The target is a DUF1653 domain-containing protein from unclassified Acidobacteriota.

Target sequence: MAVKKILLGQVWRKDNTNDTYLVTKVYNEVFSTFAMLRKTQGEEVLRVKVEKQGDLSFLRGFTYTQDEQQSF

Starting nanobody, numbered sequentially along the chain: QVQLVESGGGLVQAGGSLRLSCAASGFTYSILIMGWYRQAPGKQRELVAAIFDDGDTIYADFVEGRFTISRGNAKNTVYLQMNSLSVEDTAVYYCATLARDRGGEVYNYWGQGTQVTVSS

All the structures and binding effects described here are computed predictions, not measurements.

The first variant is G104Q/Y107Q, in the nanobody's CDR3, where Gly104 only grazes target Asn18 and Tyr107 only grazes target Gln70. The pair appears inconsequential for predicted binding. Gln104 stays at the fringe of target Asn18 and Gln107 finds no lasting partner, so both positions probably contribute little. The starting design remains the current lead.

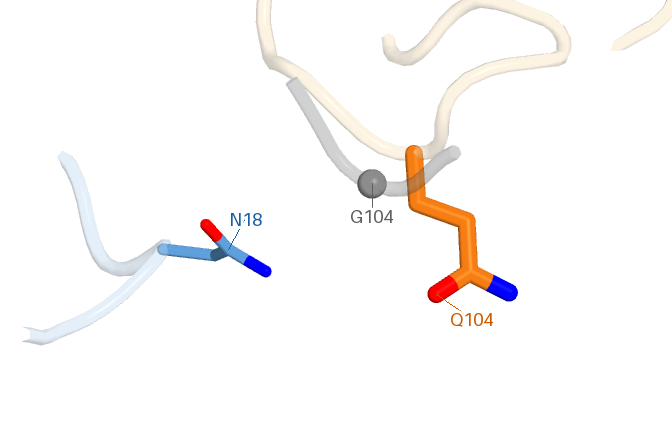
G104Q beside target Asn18, with the old side chain in gray, the new one in orange and the target in blue. In every panel, a dashed line is a polar contact in that particular model; the text follows the consensus of the predictions, so the two can differ.

Next is N108H. Asn108, in CDR3, hydrogen-bonds to target Thr65 and Gln66 and rests against the latter. The likely effect is that modelled binding gets neither stronger nor weaker. His108 keeps the bond to Thr65 and lies against target Val11, Thr65 and Gln66, so the wider contact may offset the lost bond to Gln66. The swap is not kept.

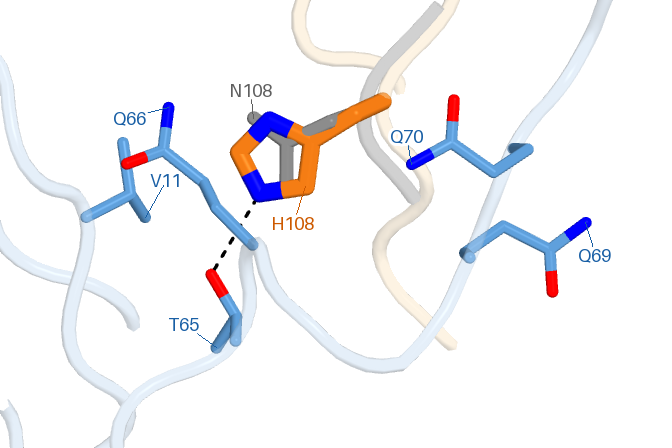
N108H with target Val11, Thr65, Gln66, Gln69 and Gln70.

N108H/Y109E replaces the same hydrogen-bonding asparagine along with its neighbor Tyr109, which has no consistent target contact. Per the model, binding moves neither up nor down relative to the current lead. His108 again bonds to target Thr65, and Glu109 stays unengaged. Binder Tyr37 stops packing against target Gly9, and binder Val106 loses its backbone bond to target Arg13, apparently at little net cost.

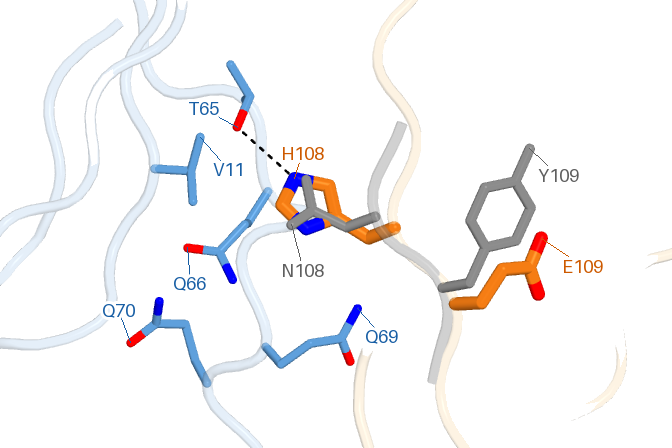
N108H/Y109E with target Val11, Thr65, Gln66, Gln69 and Gln70.

D56V/V106S changes two loops. Asp56, in CDR2, lies against target Arg38 and forms a salt bridge with it, while Val106, in CDR3, contacts target Thr20 and bonds through its backbone to target Arg13. The pair appears beneficial to predicted binding and becomes the current lead. Val56 still leans on Arg38, without the charge pairing, and Ser106 merely brushes target Asn18 and Thr20. Valine may suit the hydrocarbon stretch of the arginine side chain, but the visible changes are mostly losses. They don't explain the gain, and neither swap can be credited alone.

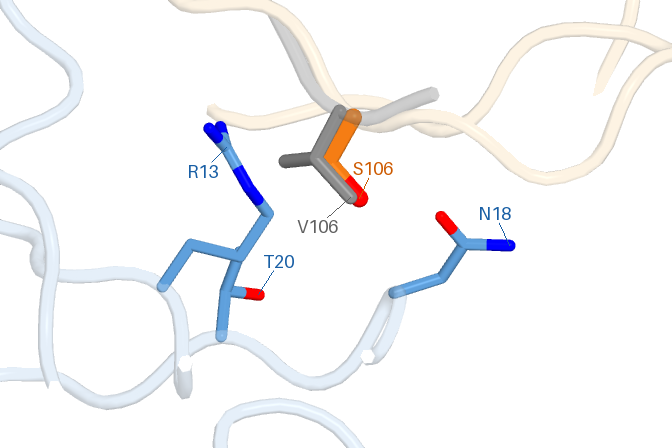
V106S with target Arg13, Asn18 and Thr20.

In CDR1, S30R/L32V replaces Ser30, which has no regular partner, and Leu32, which sits against target Thr40 and Gln41. The expected effect is weaker binding, so the current lead stands. Arg30 just reaches Gln41, and Val32 keeps both of leucine's partners. The nanobody also shifts: its Ile33 and Ala96 meet target Phe72 and its Tyr37 meets target Ser71, while its Tyr37 and Leu47 lose their packing with target Gly9 and its Phe52 leaves target Thr40. Either swap, or the rearrangement, could account for the drop.

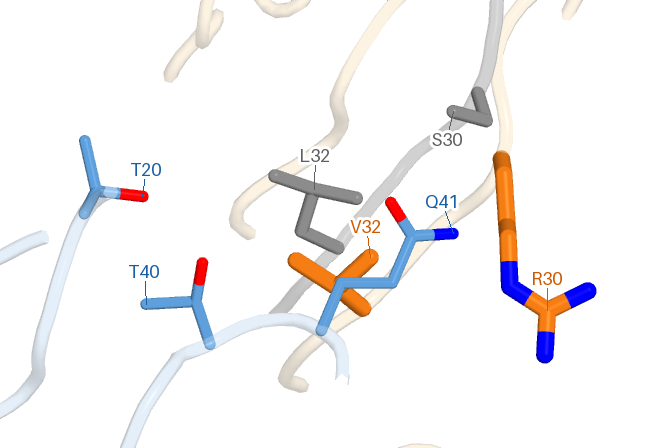
S30R/L32V with target Thr20, Thr40 and Gln41.

L32V/I58V shortens two hydrophobic side chains, Leu32 on target Thr40 and Gln41 and CDR2's Ile58 on target Thr24. Modelled binding moves downward from the current lead. Val58 holds on to Thr24, but Val32 retains only Gln41. A new salt bridge from binder Arg100 to target Asp19 and a backbone bond from binder Gly103 to target Asn18 don't make up the difference. Suspicion falls on L32V, which this variant shares with the previous one.

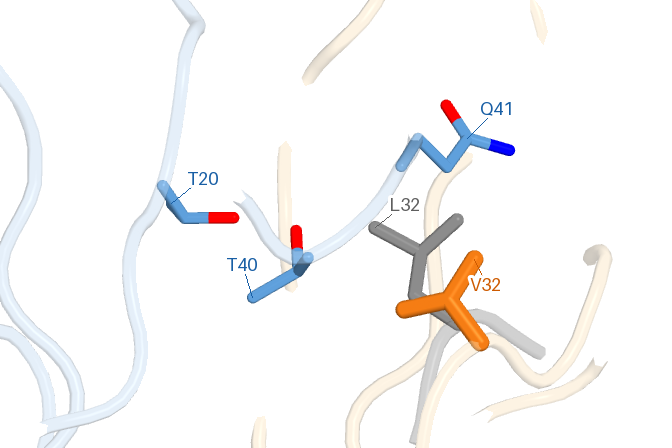
L32V with target Thr20, Thr40 and Gln41.

L32H puts a polar ring where leucine meets target Thr40 and Gln41. It appears highly detrimental to predicted binding. His32 touches both residues and even adds a hydrogen bond to Thr40, so the contacts alone don't account for such a large loss. Plausibly the flat ring fits less well, or shielding its nitrogens from water costs more than the bond repays.

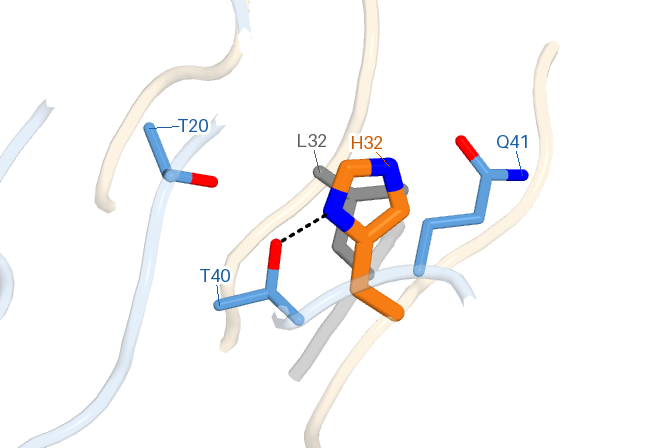
L32H with target Thr20, Thr40 and Gln41.

L32V now comes alone, trimming a carbon from the side chain lying on target Thr40 and Gln41. The predicted effect is that binding gets weaker. Val32 still reaches both. Binder Arg100 gains contact with target Gln41 and binder Gly103 bonds to target Asn18, while binder Tyr37 loses its packing with target Gly9. Taken with the histidine result, this suggests that the site prefers leucine's length and shape as well as its nonpolar character. Leu32 stays.

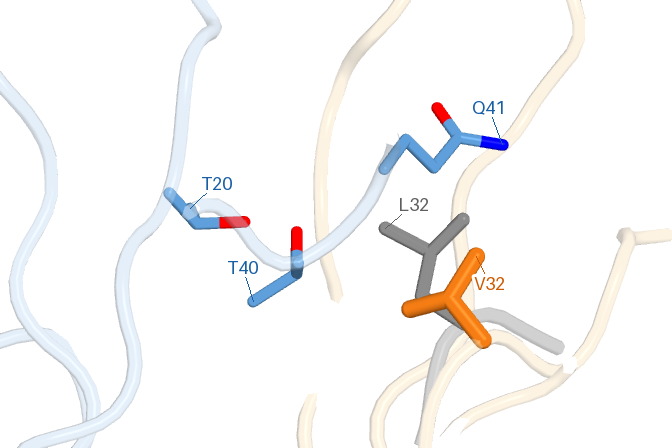
The single swap L32V with target Thr20, Thr40 and Gln41.

V56D/N108S restores aspartate where Val56 leans on target Arg38. It also shortens Asn108, which bonds to target Thr65, backbone included, and rests on target Gln66. Per the model, binding moves downward, and the pair is dropped. Asp56 regains the salt bridge, but Ser108 loses the Thr65 bonds and hardly reaches Gln66. Those lost bonds are a plausible cause, although the two swaps aren't separated here.

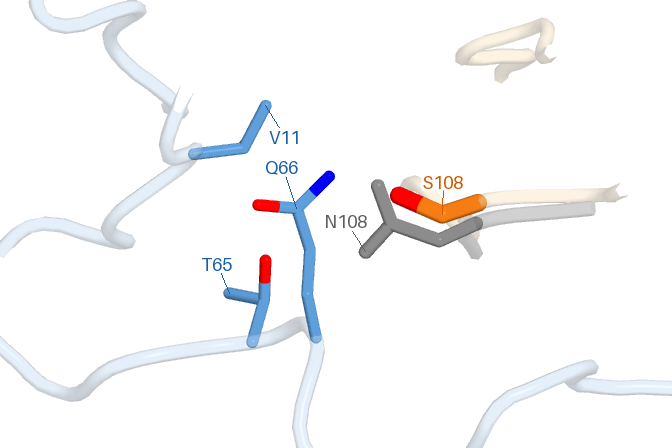
N108S with target Val11, Thr65 and Gln66.

L98M alters a CDR3 leucine that nestles against target Val11 and Thr40. The swap appears strongly detrimental to computed binding. Met98 keeps Val11 but trades Thr40 for target Thr20, and binder Tyr94 picks up target Phe72. Methionine is about as large as leucine but unbranched and more flexible, so it probably fills this spot less snugly. Even a conservative swap can be costly where shape matters.

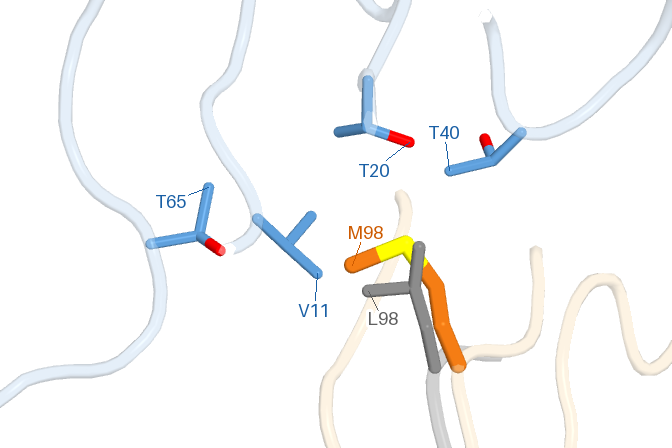
L98M with target Val11, Thr20, Thr40 and Thr65.

D54N removes the charge from CDR2's Asp54, which forms a salt bridge with target Arg38 but also sits near the negative target Glu43. Binding is expected to get neither stronger nor weaker. Asn54 only skims target Arg38 and Gly42. Losing an attraction and a repulsion together may roughly cancel out, and the current lead keeps its aspartate.

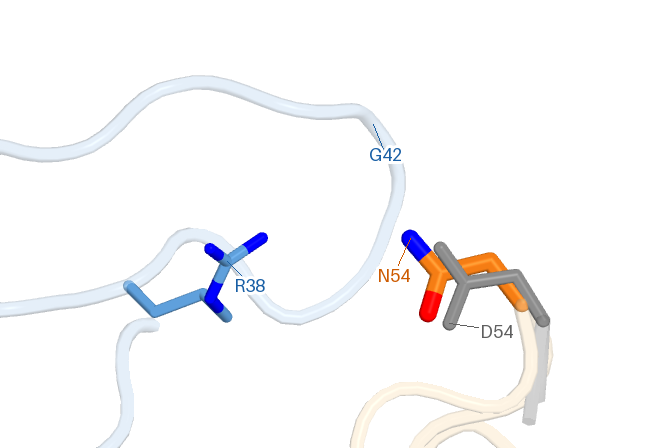
D54N with target Arg38 and Gly42.

V56A/I58V trims two CDR2 residues, Val56 against target Arg38 and Ile58 against target Thr24. Relative to the current lead, modelled binding moves neither up nor down. Ala56 nearly loses touch with Arg38, while Val58 contacts target Leu8 as well as Thr24. Unless the swaps offset each other, side-chain size seems less critical here than at binder position 32.

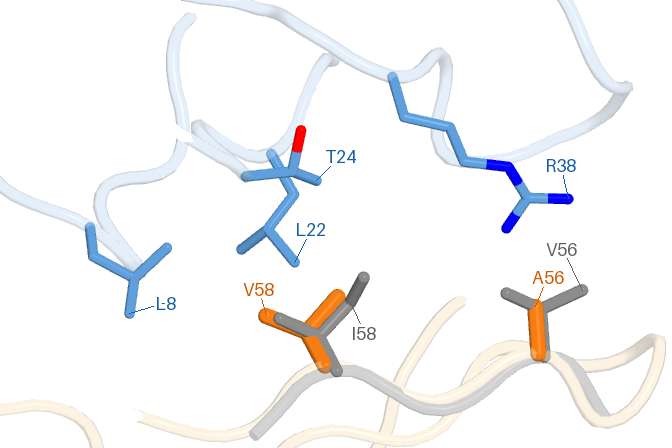
V56A/I58V with target Leu8, Leu22, Thr24 and Arg38.

F52E/V56E puts two glutamates into CDR2, where Phe52 covers target Leu22, Arg38 and Thr40 and Val56 touches the same arginine. The combination appears severely detrimental to predicted binding. The model can't place the nanobody reliably, so there are no new contacts to interpret. Acids near an arginine might look attractive, but these remove a broad hydrophobic surface and probably crowd negative charge around binder Asp54 and target Glu43. How much each swap contributes is unknown.

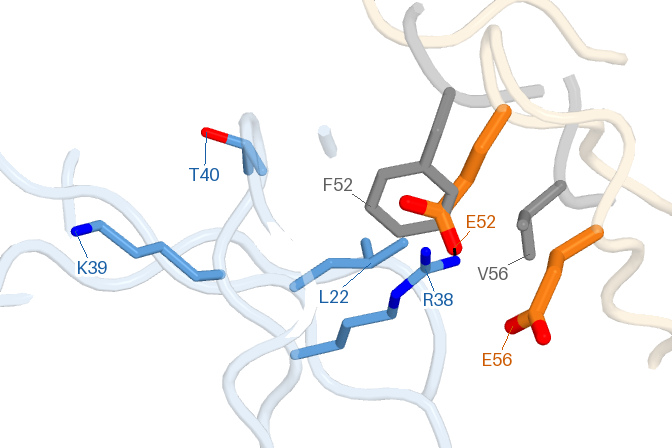
F52E/V56E with target Leu22, Arg38, Lys39 and Thr40.

I58Q/N108L makes a nonpolar position polar and a polar one nonpolar. Ile58 sits on target Thr24, and Asn108 bonds to target Thr65 while touching target Gln66. The likely effect in the model is weaker binding. Gln58 maintains the Thr24 contact, whereas Leu108 makes only glancing contact with target Val11 and Gln66. A leucine side chain can't replace asparagine's hydrogen bonds, which may explain the decline, though I58Q could share in it.

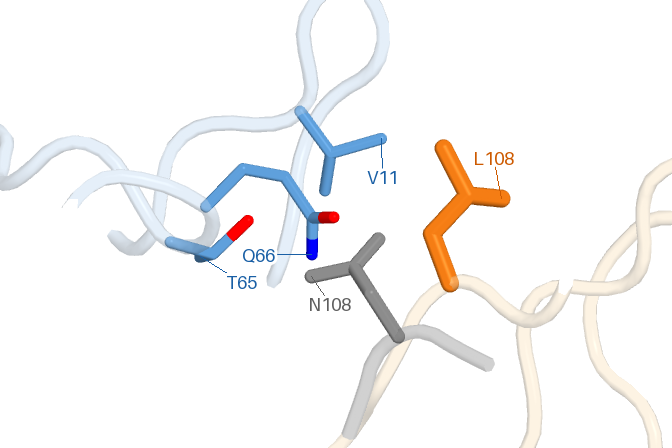
N108L with target Val11, Thr65 and Gln66.

D54N/V56D moves a negative charge along CDR2. Beforehand, Asp54 pairs with target Arg38 close to target Glu43, and Val56 rests on that arginine. Computed binding stays level with the current lead. Asp56 takes over the salt bridge as Asn54 falls back to a marginal contact, suggesting that Arg38 accepts an acidic partner from either position. Neither swap is carried forward.

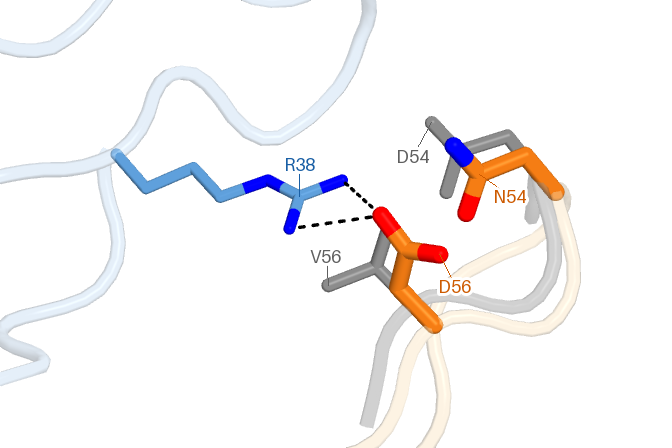
D54N/V56D with target Arg38.

S106N/N108S exchanges two CDR3 residues. Ser106 lightly touches target Asn18 and Thr20, and Asn108 has its bonds to target Thr65 and its contact with target Gln66. The exchange appears beneficial to modelled binding, and this variant becomes the current lead.

Asn106 now hydrogen-bonds to Thr20, while Ser108 lies against target Phe72 and bonds to its backbone. The pose changes so that binder Ile33, Ala96 and Leu98 also gather around Phe72. In return, packing is lost between binder Tyr37 and target Gly9, binder Phe52 and target Thr40, and binder Leu98 and target Val11. Enclosing the aromatic ring plausibly outweighs those losses. N108S was part of a predicted loss when paired with V56D, so its value may depend on its neighbors, and the credit belongs to the pair.

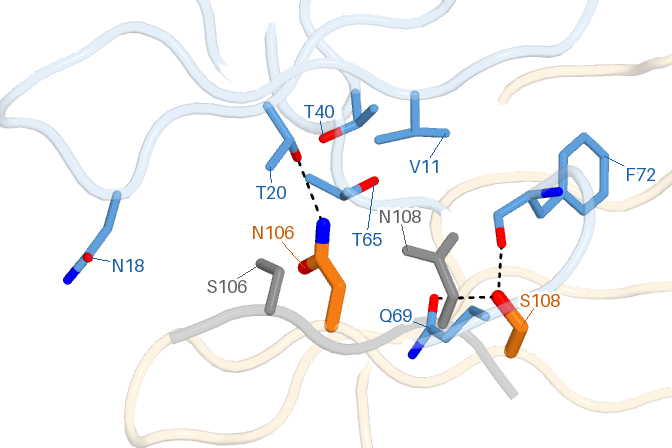
S106N/N108S with target residues including Val11, Thr20, Thr65 and Phe72.

I58V on its own removes a carbon from the isoleucine resting on target Thr24. The predicted effect is that binding gets neither stronger nor weaker. Val58 makes the same contact, so the extra carbon probably adds little. The current lead retains Ile58.

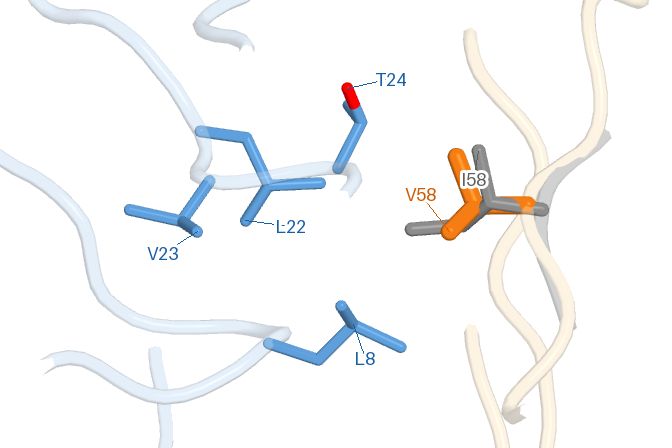
I58V with target Leu8, Leu22, Val23 and Thr24.

Y29N/N106T changes CDR1's Tyr29, which has no persistent target contact, and Asn106, which hydrogen-bonds to target Thr20. Per the model, binding moves downward, and both swaps are discarded. Thr106 touches Thr20 without the bond, even as binder Leu98 regains target Val11 and binder Ser108 bonds to target Gln66. The missing Thr20 bond is a reasonable suspect, but Tyr29 could also matter indirectly by supporting its loop.

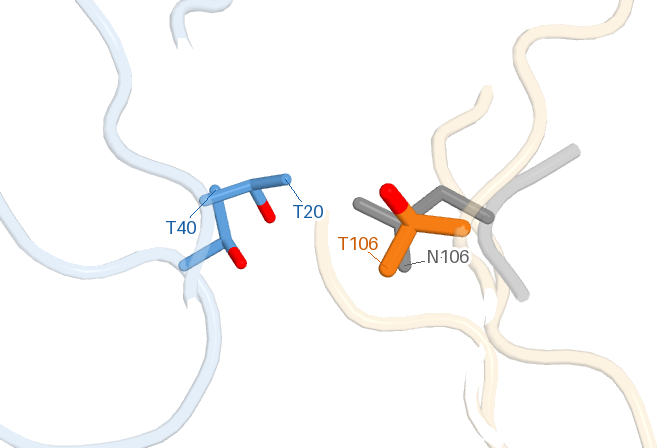
N106T with target Thr20 and Thr40.

T97V replaces a hydroxyl with a methyl at the base of CDR3, where Thr97 only brushes target Phe72. It appears beneficial to predicted binding and is kept. Val97 has no sustained contact with the target, so direct interactions don't explain the gain. One possibility is that it steadies the flanking binder residues Ala96 and Leu98, which both touch Phe72.

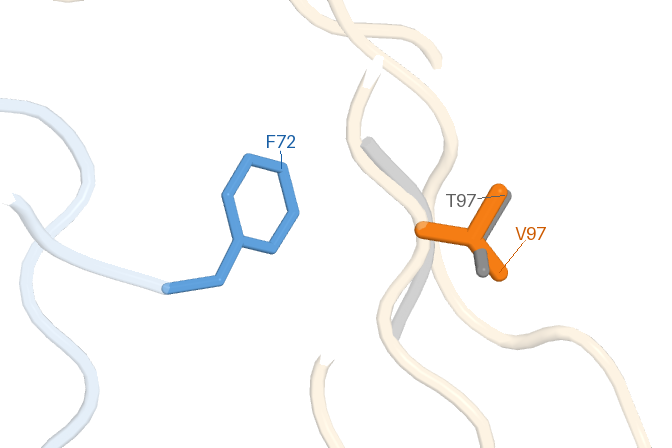
T97V with target Phe72.

That variant is the best overall. It differs from the start by D56V/T97V/V106N/N108S, is predicted to bind far better, and has a confidently modelled interface.

Final nanobody sequence: QVQLVESGGGLVQAGGSLRLSCAASGFTYSILIMGWYRQAPGKQRELVAAIFDDGVTIYADFVEGRFTISRGNAKNTVYLQMNSLSVEDTAVYYCAVLARDRGGENYSYWGQGTQVTVSS

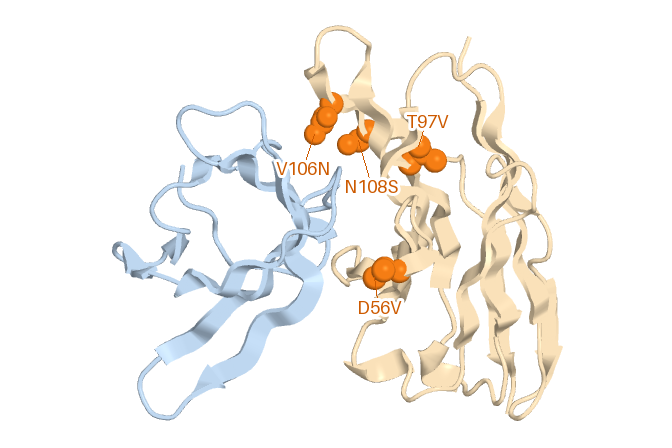
The whole final complex, with the target in pale blue, the nanobody in pale orange and the side chains of D56V/T97V/V106N/N108S as orange spheres.

For this target, the predictions favor well-fitted hydrophobic side chains around target Leu22, Thr40 and Phe72. The clearest preferences are for leucine at binder position 32, against target Thr40 and Gln41, and at 98, against target Thr40 and Phe72. Binder Phe52, over target Leu22, Thr24 and Arg38, also looks worth keeping, although it is only changed as part of a pair. Binder Ile33, Tyr37 and Ala96 help surround Phe72, and framework residues Arg45, Leu47 and Trp110 extend the interface, but none of these is varied. Valine is favored over threonine at binder position 97, apparently for indirect reasons.

Among the polar contacts, the model favors binder Asn106 and Ser108 together, with the first bonding to target Thr20 and the second to target Gln66 and the Phe72 backbone. Binder Arg100 adds a bond to the backbone of target Asn18. There is more freedom around target Arg38 and Thr24: binder position 54 takes aspartate or asparagine, 58 takes isoleucine or valine, and 56 carries valine but tolerates alanine or aspartate in some combinations.

The predictions argue against valine or histidine at binder position 32, methionine at 98, and glutamates at 52 and 56 together. They also suggest caution about giving up the hydrogen bonds at 108 without gaining others, and about trading a well-fitted hydrophobic side chain for an extra polar contact.